# Reshaping an antibody Fv against a bacterial winged helix-turn-helix regulator

Target, a bacterial winged helix-turn-helix transcriptional regulator: MDKNEVANIFKALGDKSRLEIISLLKEQEKCACKLLEQLNISQSTLSHHMKILADAKLIHVKKEGRWMHYSLNHELFDRLSDIAKSI

Starting design, an antibody Fv numbered sequentially along each chain (VH and VL): VH: QVQLVESGPEMRKPGESLKISCKTSGYDFTSYSIAWVRQLPGKGLQWMGIILPLLSSTRYHPSVQGHVTMSTDSSLTTAYLQWSSLKASDTGIYYCARVDSTSSAYYALDSWGQGTLVTVSS VL: DIQLTQSPDSLAVSLGERATINCKSSQSLRYKNSNRYKLAWYQHKSGQPPKLLFFWASDRASGVSDRFSGSGSGTDFTLTIDNLQAEDVALYYCQHVYSNPRNFGQGTKLEIK

A model of the two together, with the target as the first chain:
Amino acid sequence: MDKNEVANIFKALGDKSRLEIISLLKEQEKCACKLLEQLNISQSTLSHHMKILADAKLIHVKKEGRWMHYSLNHELFDRLSDIAKSI
Amino acid sequence: QVQLVESGPEMRKPGESLKISCKTSGYDFTSYSIAWVRQLPGKGLQWMGIILPLLSSTRYHPSVQGHVTMSTDSSLTTAYLQWSSLKASDTGIYYCARVDSTSSAYYALDSWGQGTLVTVSS
Amino acid sequence: DIQLTQSPDSLAVSLGERATINCKSSQSLRYKNSNRYKLAWYQHKSGQPPKLLFFWASDRASGVSDRFSGSGSGTDFTLTIDNLQAEDVALYYCQHVYSNPRNFGQGTKLEIK
């Protein structure tokens, strides 16, 4: 495994706000508008977190209309135990 | 637009090696698993396994475990399926497909290559 | 491993009529405590790669005609094609994505009567 990719994943998961975002995305994709409402945070704060999650490949990002939409990368989450075992 | 383009038809004899390719474009290659699916003569589709390029993590169907090797080259956005020793029973069509890992389609195979015909005969 | 059994193995249906294809799983495909099921349907026409028709058993993929519908729950799933057209001649497969291996059913061949 590429240790740079593994390190990016753990750094992205090592934040309470990003873990809350992940919890909100478990069941369905959400637009930025819905996440802002549920988290009661600024757009710049959300953008910061979503960039970190996206760079680690933990989420998929798409633009629909004027809003960004986010969903979990379930393949990566299903393999987190394998990552932990291989360290 | 997501596109998967496979390498051309192959003819081999039993015992020979082979590596076929699946060149992808139009999406973030490392984030999505690639599935390999084959169709043997007179048979239906058979899921062979998946590889997640980000981690080089593979899962094989038991019937092909130890017989084939899946790999990727992220710099070329290409997935590979490889045999070290082909059997006549490997004759068939081999598809690569992207696994949609989003909550929307949850592991459905949403984009497919055109298929690679592999013929193994003496 | 989860087995998927399709029925019938083949069928012939007159143009404009309804085709019904069944897929039965050896165990439930229910996602957690939801009403969603980890099953997909594919169409495979001669000379073409397979095409995704449905995911979550009943959610239509982009570009799939509304003549097609997917339904079912638990272990029993159905693909229905209304007002059958000549272009619908193909092999049809269900696939589970509940666990690995993510097996396909054996396939159902649909022909025009």
């Amino acid at each position: 495994m590429d240790k740079n990719e593994v390190a990016n994943i753990f750094k992205a998961l090592g934040d309470k706000s990003r873990l809350e975002i992940i919890s909100l995305l478990k069941e369905q994709e959400k637009c930025a508008c819905k996440l802002l409402e549920q988290l009661n945070i600024s757009q710049s704060t959300l953008s910061h977190h979503m960039k970190i999650l996206a760079d680690a490949k933990l989420i998929h990002v798409k633009k629909e209309g004027r809003w960004m939409h986010y969903s979990l990368n379930h393949e990566l989450f299903d393999r987190l135990s394998d990552i932990a075992k291989s360290i | 637009q997501v596109q998967l383009v496979e390498s051309g038809p192959e003819m081999r004899k039993p015992g020979e090696s082979l590596k076929i390719s699946c060149k992808t474009s139009g999406y973030d290659f490392t984030s999505y698993s690639i599935a390999w699916v084959r169709q043997l003569p007179g048979k239906g589709l058979q899921w062979m396994g998946i590889i997640l390029p980000l981690l080089s993590s593979t899962r094989y169907h038991p019937s092909v475990q130890g017989h084939v090797t899946m790999s990727t080259d992220s710099s070329l956005t290409t997935a590979y399926l490889q045999w070290s020793s082909l059997k006549a029973s490997d004759t068939g069509i081999y598809y690569c497909a992207r696994v949609d890992s989003t909550s929307s389609a949850y592991y459905a195979l949403d984009s497919w290559g055109q298929g690679t015909l592999v013929t193994v005969s003496s | 491993d989860i087995q998927l059994t399709q029925s019938p193995d083949s069928l012939a249906v007159s143009l404009g009529e309804r085709a019904t294809i069944n897929c039965k799983s050896s165990q439930s495909l229910r996602y957690k405590n939801s009403n969603r099921y980890k099953l997909a349907w594919y169409q495979h026409k001669s000379g073409q790669p397979p095409k995704l028709l449905f995911f979550w058993a009943s959610d239509r993929a982009s570009g799939v005609s509304d003549r097609f519908s997917g339904s079912g729950s638990g272990t029993d799933f159905t693909l229905t094609i209304d007002n059958l057209q000549a272009e619908d001649v193909a092999l049809y497969y269900c696939q589970h994505v509940y666990s690995n291996p993510r097996n396909f059913g054996q396939g159902t061949k649909l022909e025009i009567k």

Structures here are computed, and so is every verdict on whether an edit strengthens, weakens or preserves binding; nothing was measured.

## 1. VH S57Y + S101F

The baseline is the starting design. Ser57, in CDR-H2, hydrogen-bonds to the target's Arg79 through both backbone and side chain. Ser101, in CDR-H3, bonds to His60 and Asn73, pairs backbone to backbone with His74, and rests against Glu75. Both edits swap a small polar residue for a large aromatic one.

Taken together, these edits are predicted to make the mutant bind far less tightly than the baseline, which stays. The model settles on no reliable pose, so the new contacts cannot be read. Bulk at two closely packed positions is a likely problem, though the pair doesn't show which edit matters more.

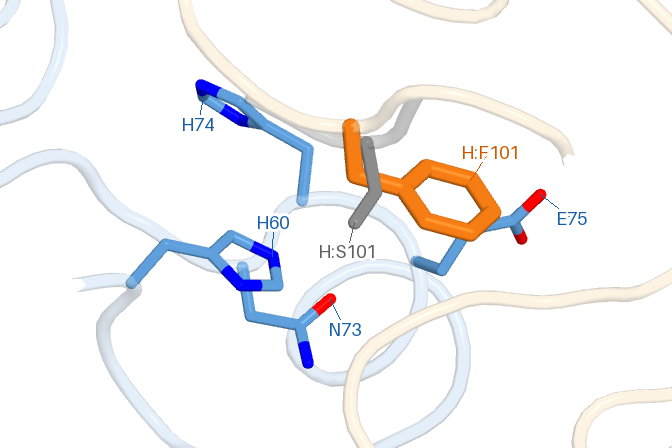
VH S101F laid onto the earlier design's pose, with the target's His60, Asn73, His74 and Glu75; the old side chain is gray, the new one orange and the target blue. In every panel, a dashed line is a polar contact in that particular model; the text follows the consensus of the predictions, so the two can differ.

## 2. VH S33K + T102S

Ser33, in CDR-H1, hydrogen-bonds to the target's Glu75 and sits against it. Thr102, in CDR-H3, lies against His60. The first edit brings a long, positively charged side chain towards an acidic residue; the second trims a methyl group.

Predicted binding after S33K + T102S is much weaker, and the baseline is unchanged. Again no trustworthy pose emerges. Opposite charges might have been expected to help at Glu75, so lysine's length is one possible culprit, but the contacts can't confirm it.

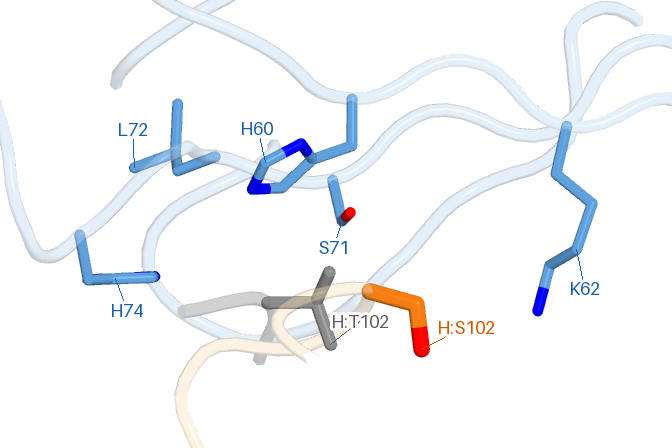
VH T102S, with the target's His60, Lys62, Ser71, Leu72 and His74.

## 3. VH S31A + L54V

Ser31, in CDR-H1, reaches the target's Asn73 with a backbone hydrogen bond. Leu54, in CDR-H2, packs against Glu5, Lys57 and Leu76. Both edits make the side chain smaller.

Once the S31A + L54V mutant is adopted, the binder is expected to hold the target more tightly, so it becomes the new baseline. Ala31 keeps the backbone bond, which never relied on the serine side chain, and now touches Lys57. Val54 keeps Glu5 and Lys57 but gives up Leu76. Elsewhere, VH Ser103 gains a backbone bond to Ser71, and VH Tyr107 gains one to the backbone of Glu75. A closer overall fit is a reasonable inference, with the credit shared.

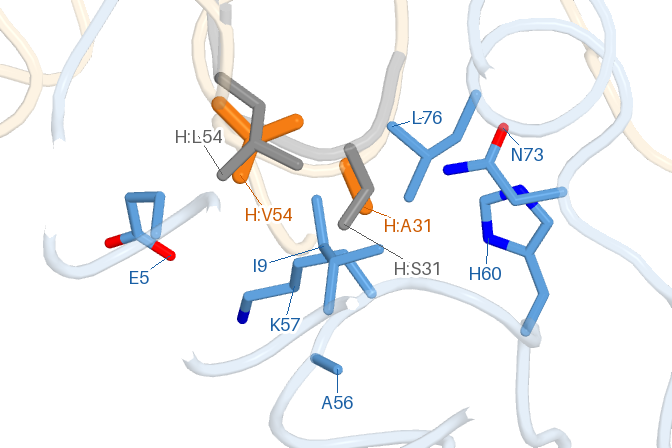
VH L54V and S31A, with the target's Glu5, Ile9, Ala56, Lys57, His60, Asn73 and Leu76.

## 4. VH R59Y + S104Y

Arg59, in CDR-H2, forms a salt bridge with the target's Asp82 but also sits near Arg79, another positive charge. Ser104, in CDR-H3, only grazes Glu29. Tyrosine replaces both.

Binder with R59Y + S104Y: a hit predicted to be comparable to the baseline, which stays in place. Neither new tyrosine makes a steady contact. VH Tyr106 gains a hydrogen bond to Asp78, while VH Leu52 loses its packing on Arg79. Removing Arg59 gives up an attraction and a repulsion together, which may be why little changes.

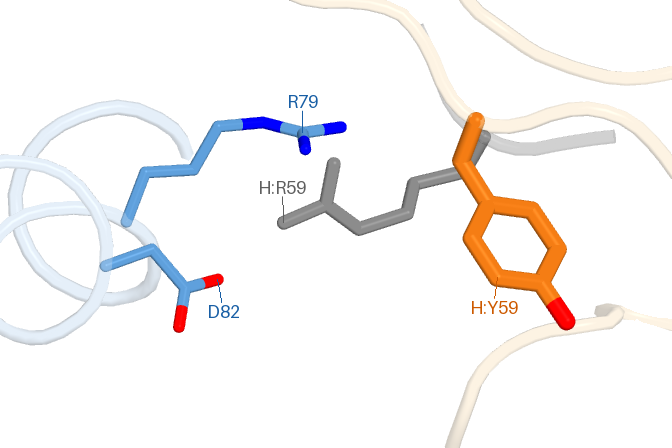
VH R59Y, with the target's Arg79 and Asp82.

## 5. VH Y32G + S101P

Tyr32, in CDR-H1, stacks its ring against the target's His60 and hydrogen-bonds to it. Ser101 still holds its network with His60, Asn73, His74 and Glu75. Glycine removes the first side chain entirely; proline makes the second position rigid and nonpolar.

Once Y32G + S101P is introduced, the binder becomes a much weaker one by prediction, and the baseline stands. No dependable pose is found. Neither replacement has a side chain able to hydrogen-bond, so lost polar contacts are a plausible cause, with the two edits inseparable.

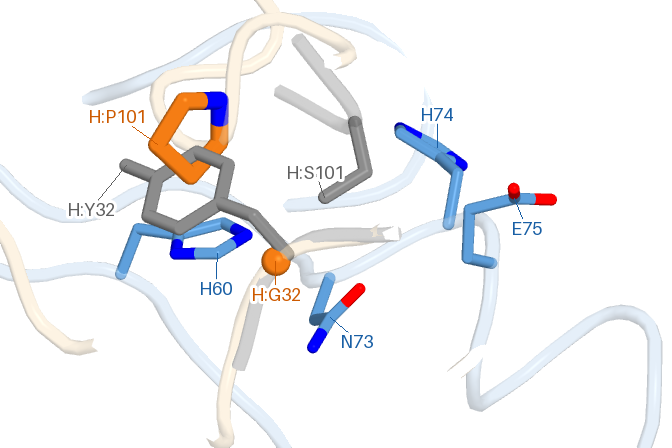
VH S101P and Y32G laid onto the earlier design's pose, with the target's His60, Asn73, His74 and Glu75.

## 6. VH S101F + Y107M

Phenylalanine returns at 101, this time beside a change at Tyr107. That CDR-H3 tyrosine lies against the target's His74 and Glu75, bonds to the backbone of both, and hydrogen-bonds to Asp78. Methionine is flexible and greasy, with no hydroxyl.

S101F + Y107M against the target: strongly unfavorable, according to the prediction. The baseline remains. The modelled complex is too uncertain to give contacts. Both edits put a nonpolar side chain where a polar one was hydrogen-bonding, which probably costs binding, but their shares can't be divided.

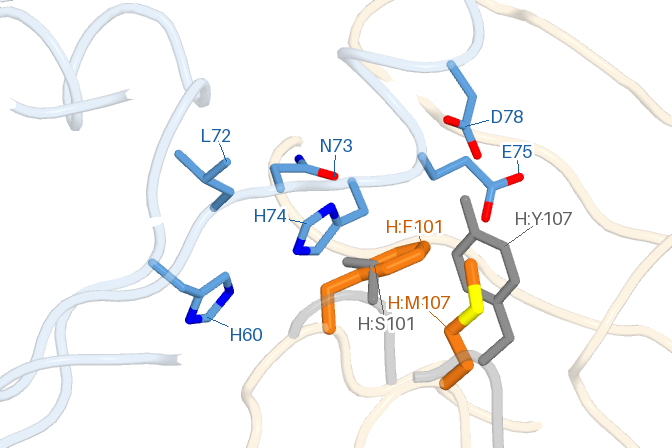
VH S101F and Y107M, with the target's His60, Leu72, Asn73, His74, Glu75 and Asp78.

## 7. VH Y32T + VL R102I

Tyr32 is edited again, now to threonine, which keeps a hydroxyl but loses the ring. In VL, Arg102 of CDR-L3 forms a salt bridge with the target's Glu75; isoleucine carries no charge.

With both edits in place, the mutant may well bind the target less tightly than the baseline, by the model's estimate, so it is set aside. The pose can't be relied on. Losing the aromatic ring near His60 and the positive charge near Glu75 would each be expected to hurt.

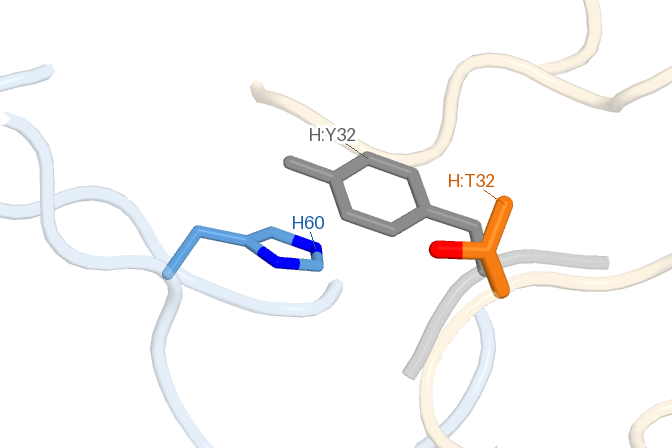
VH Y32T, with the target's His60.

## 8. VH Y106R

Tyr106, in CDR-H3, packs against the target's His74. Arginine is also long, but brings a positive charge in place of the aromatic ring.

Predicted binding after Y106R is about the same, and the baseline is kept. Arg106 still covers His74. Around it, VH Ser104 gains a hydrogen bond to Glu29 and VL Tyr31 gains one to Glu27, while VH Tyr107 loses its bond to the backbone of Glu75. These gains and losses may roughly cancel. This position seems to tolerate a long side chain of either kind.

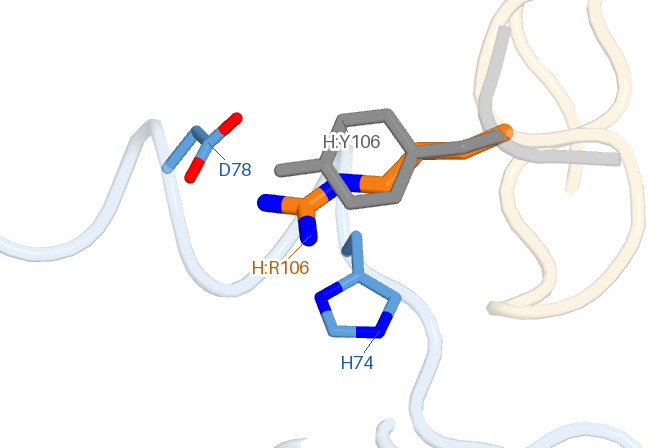
VH Y106R, with the target's His74 and Asp78.

## 9. VH S57T + S103A

Ser57 now hydrogen-bonds to the target's Arg79 and packs on it. Ser103, in CDR-H3, sits against Gln28, bonds to Ser71 through its backbone, and hydrogen-bonds to His74. Threonine adds a methyl group; alanine removes a hydroxyl.

Once the S57T + S103A mutant is adopted, the binder is predicted to hold the target more loosely, so the baseline stays. Thr57 keeps its bond to Arg79, but Ala103 has only faint contact with its surroundings. VH Tyr107 also loses its bond to the backbone of Glu75. The missing hydroxyl at 103 is the likelier cause, though not an isolated one.

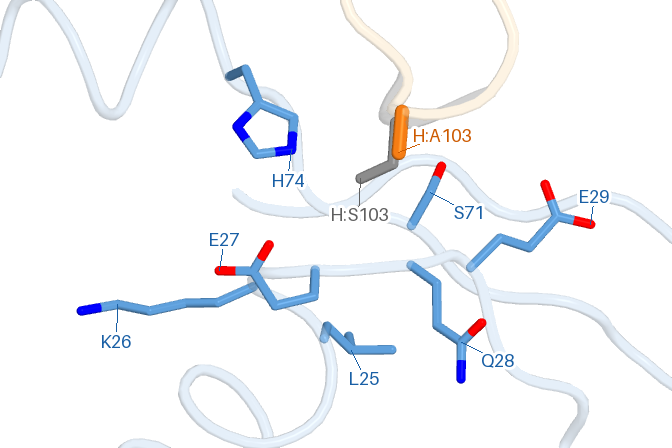
VH S103A, with the target's Leu25, Lys26, Glu27, Gln28, Glu29, Ser71 and His74.

## 10. VH L52Q + Y106N

Leu52, in CDR-H2, packs against the target's Glu75, Leu76 and Arg79. Tyr106 still covers His74. Glutamine makes the first side chain polar, and asparagine makes the second much shorter.

Binder with L52Q + Y106N: a far weaker hit than the baseline, by prediction, and not carried forward. No clear pose remains to inspect. A polar group facing Leu76 is a poor match, and asparagine has far less surface to offer His74; either could contribute.

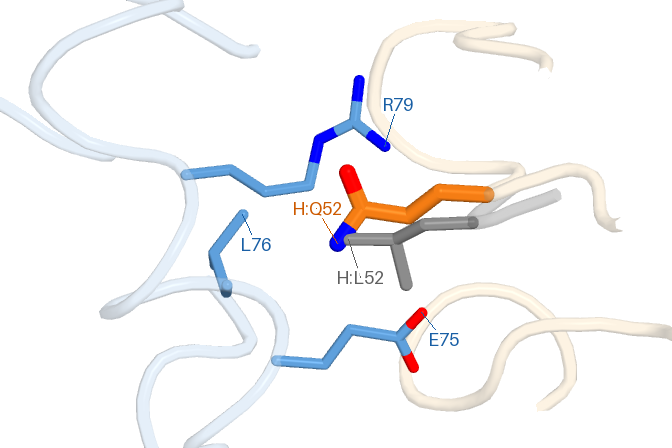
VH L52Q, with the target's Glu75, Leu76 and Arg79.

## 11. VH L55P + VL R102L

Leu55, in CDR-H2, packs against the target's Leu76 and Ile83. VL Arg102 still pairs with Glu75. Proline is rigid, and leucine is uncharged.

Once L55P + R102L is introduced, the binder becomes a weaker one in the model, and the baseline holds. Pro55 finds greasy neighbors in Met1, Ile9 and Ile83, but Leu102 has no steady partner. VH Arg59 gains contacts with Asp78 and Arg79, while VH Ala31, Tyr32 and Ser103 each lose one. The vanished salt bridge is a likely part of the cost.

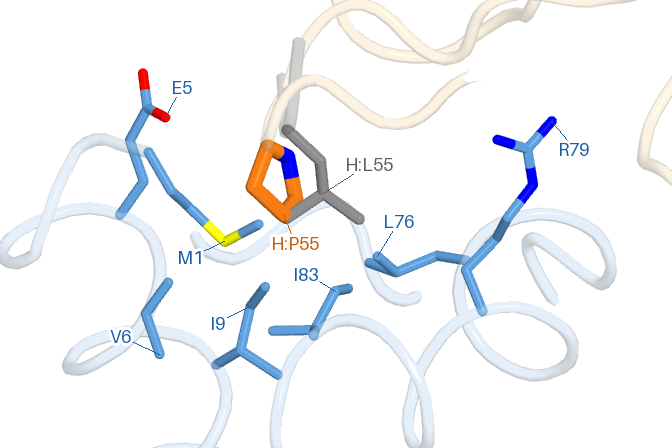
VH L55P, with the target's Met1, Glu5, Val6, Ile9, Leu76, Arg79 and Ile83.

## 12. VH S33T + L55V

Ser33 hydrogen-bonds to the target's Glu75 and packs on it, while Leu55 still rests on Leu76 and Ile83. Threonine adds one methyl group and keeps the hydroxyl; valine is a slightly smaller greasy residue.

S33T + L55V against the target: favorable, the prediction says, and this mutant becomes the new baseline. Thr33 still packs on Glu75 but drops the hydrogen bond, and Val55 now touches Met1 and Ile83. VL Arg102 also comes near the like-charged Arg79. These contacts don't clearly explain the gain.

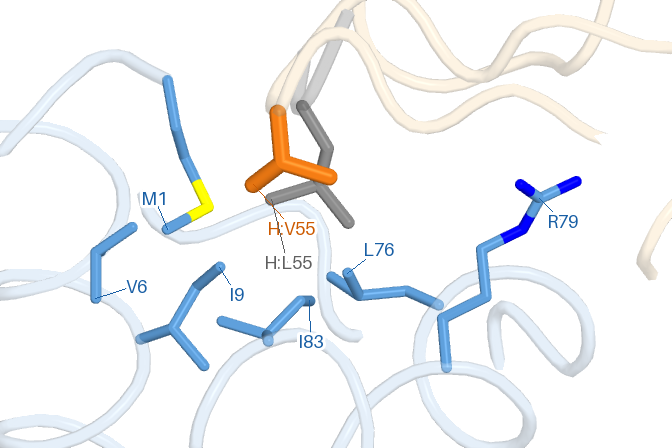
VH L55V, with the target's Met1, Val6, Ile9, Leu76, Arg79 and Ile83.

## 13. VH S101T + VL N100Y

Ser101 keeps its hydrogen bonds to the target's His60 and Asn73, its backbone pairing with His74 and its packing on Glu75. In CDR-L3, VL Asn100 has no steady contact. Threonine is a modest enlargement; tyrosine is a large one.

Together, these edits may well make the mutant bind more tightly than the baseline, as modelled, and it takes over that role. Thr101 preserves every contact, and VL Tyr100 now hydrogen-bonds to Glu75 and packs on Arg79. VH Thr33 regains its bond to Glu75, and VH Ser103 adds one to Ser71. VH Ala31, Tyr32 and Arg59 each lose a contact. The new tyrosine contacts probably help, though the edits aren't separated.

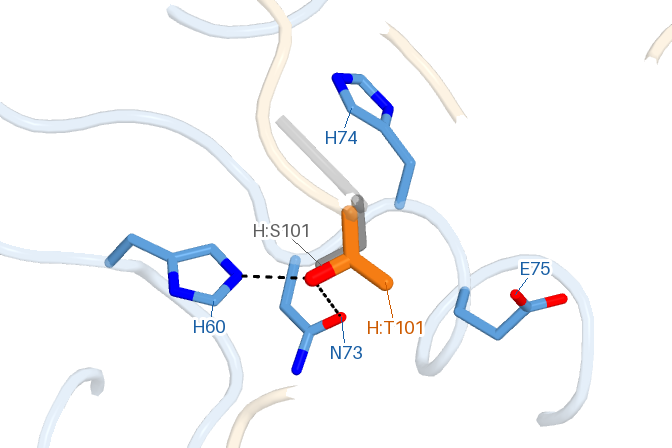
VH S101T, with the target's His60, Asn73, His74 and Glu75.

## 14. VH V55N + T101Q

Val55 packs on the target's Met1 and Ile83, and Thr101 holds the network just described. Asparagine is polar; glutamine is polar too, but longer than threonine.

Predicted binding after V55N + T101Q is much weaker, so the baseline doesn't change. The pose is no longer reliable. A polar side chain among greasy neighbors and extra length at 101 are both plausible causes.

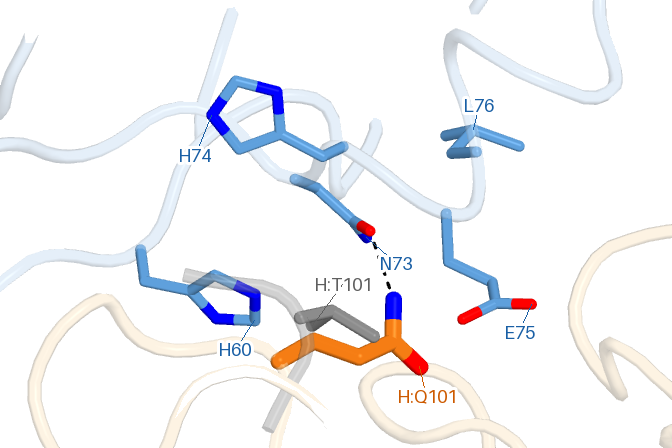
VH T101Q, with the target's His60, Asn73, His74, Glu75 and Leu76.

## 15. VH L52Y + S103N

Leu52 currently packs on the target's Leu76. Ser103 touches Gln28 and hydrogen-bonds to Ser71 and His74, with a further backbone bond to Ser71. Both edits bring in something larger.

Once the L52Y + S103N mutant is adopted, the binder is predicted to hold the target far more loosely, and the baseline stays. With no convincing pose, the cause remains open; added size in a tight space is one possibility.

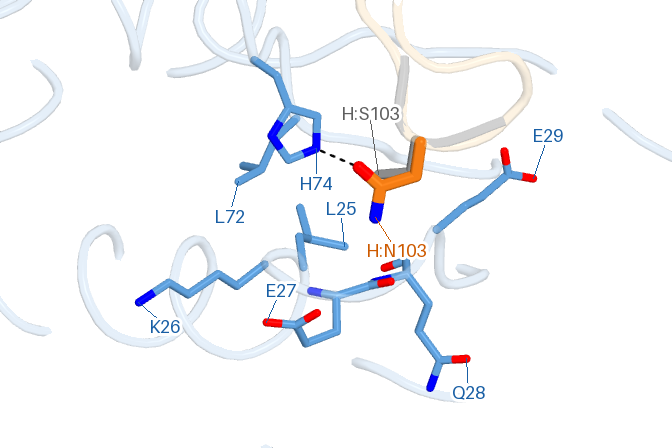
VH S103N, with the target's Leu25, Lys26, Glu27, Gln28, Glu29, Leu72 and His74.

## 16. VH S57D

Ser57 hydrogen-bonds to the target's Arg79. Aspartate is only a little larger and brings a negative charge.

Binder with S57D: a stronger hit than the baseline, by prediction, and the new baseline. Asp57 forms a salt bridge with Arg79 and also touches Ile83. VH Leu52 regains packing on Glu75 and Arg79, while contact with Glu5 passes from VH Val54 to Val55. Opposite charges are the likely reason, and here a single edit stands alone.

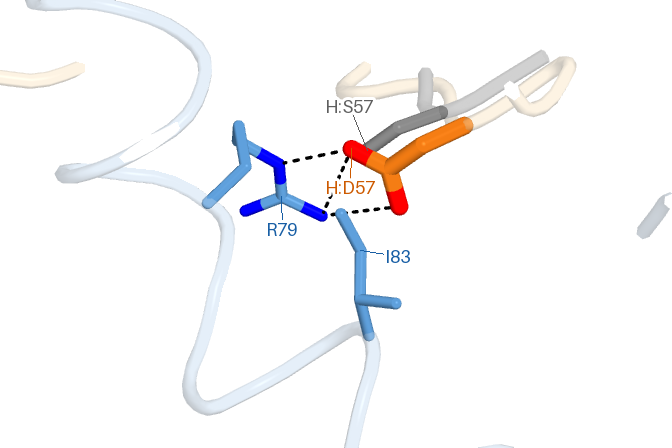
VH S57D, with the target's Arg79 and Ile83.

## The final design

The overall best is this last mutant. It carries S31A, S33T, L54V, L55V, S57D and S101T in VH and N100Y in VL, and is predicted to bind far more tightly than the starting design.

Final design: VH: QVQLVESGPEMRKPGESLKISCKTSGYDFTAYTIAWVRQLPGKGLQWMGIILPVVSDTRYHPSVQGHVTMSTDSSLTTAYLQWSSLKASDTGIYYCARVDTTSSAYYALDSWGQGTLVTVSS VL: DIQLTQSPDSLAVSLGERATINCKSSQSLRYKNSNRYKLAWYQHKSGQPPKLLFFWASDRASGVSDRFSGSGSGTDFTLTIDNLQAEDVALYYCQHVYSYPRNFGQGTKLEIK

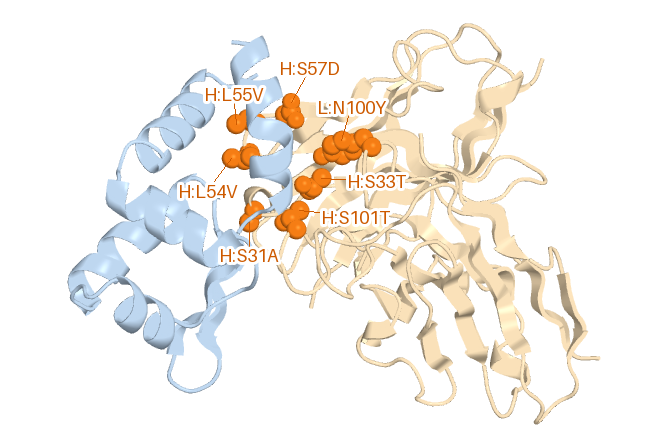
The whole final complex, target pale blue and binder pale orange, with side chains that differ from the start as orange spheres.

## What this target wants from a binder

The predictions favor a compact CDR-H3 at the center. Position 101 does best with a small hydroxyl residue: threonine is accepted, while every mutant with phenylalanine, proline or glutamine there fares far worse. Ser103 and Tyr107 also look worth keeping for their hydrogen bonds, though their replacements were only tried in pairs. Position 106 accepts tyrosine or arginine over His74.

In CDR-H2, the predictions favor aspartate at 57, facing Arg79; this is the clearest single lesson. Greasy side chains suit 52, 54 and 55, near Leu76, Lys57 and Ile83. Valine works at 54 and 55, while polar replacements at 52 and 55 appear only in much weaker mutants.

In CDR-H1, a small hydroxyl residue at 33 and an aromatic one at 32 look sensible beside Glu75 and His60. In VL, tyrosine at 100 and a positive charge at 102 both address Glu75. What to avoid is bulk at tightly packed positions, polar groups among greasy neighbors, and the loss of charges that pair with the target. Most of this advice rests on paired edits, so it remains provisional.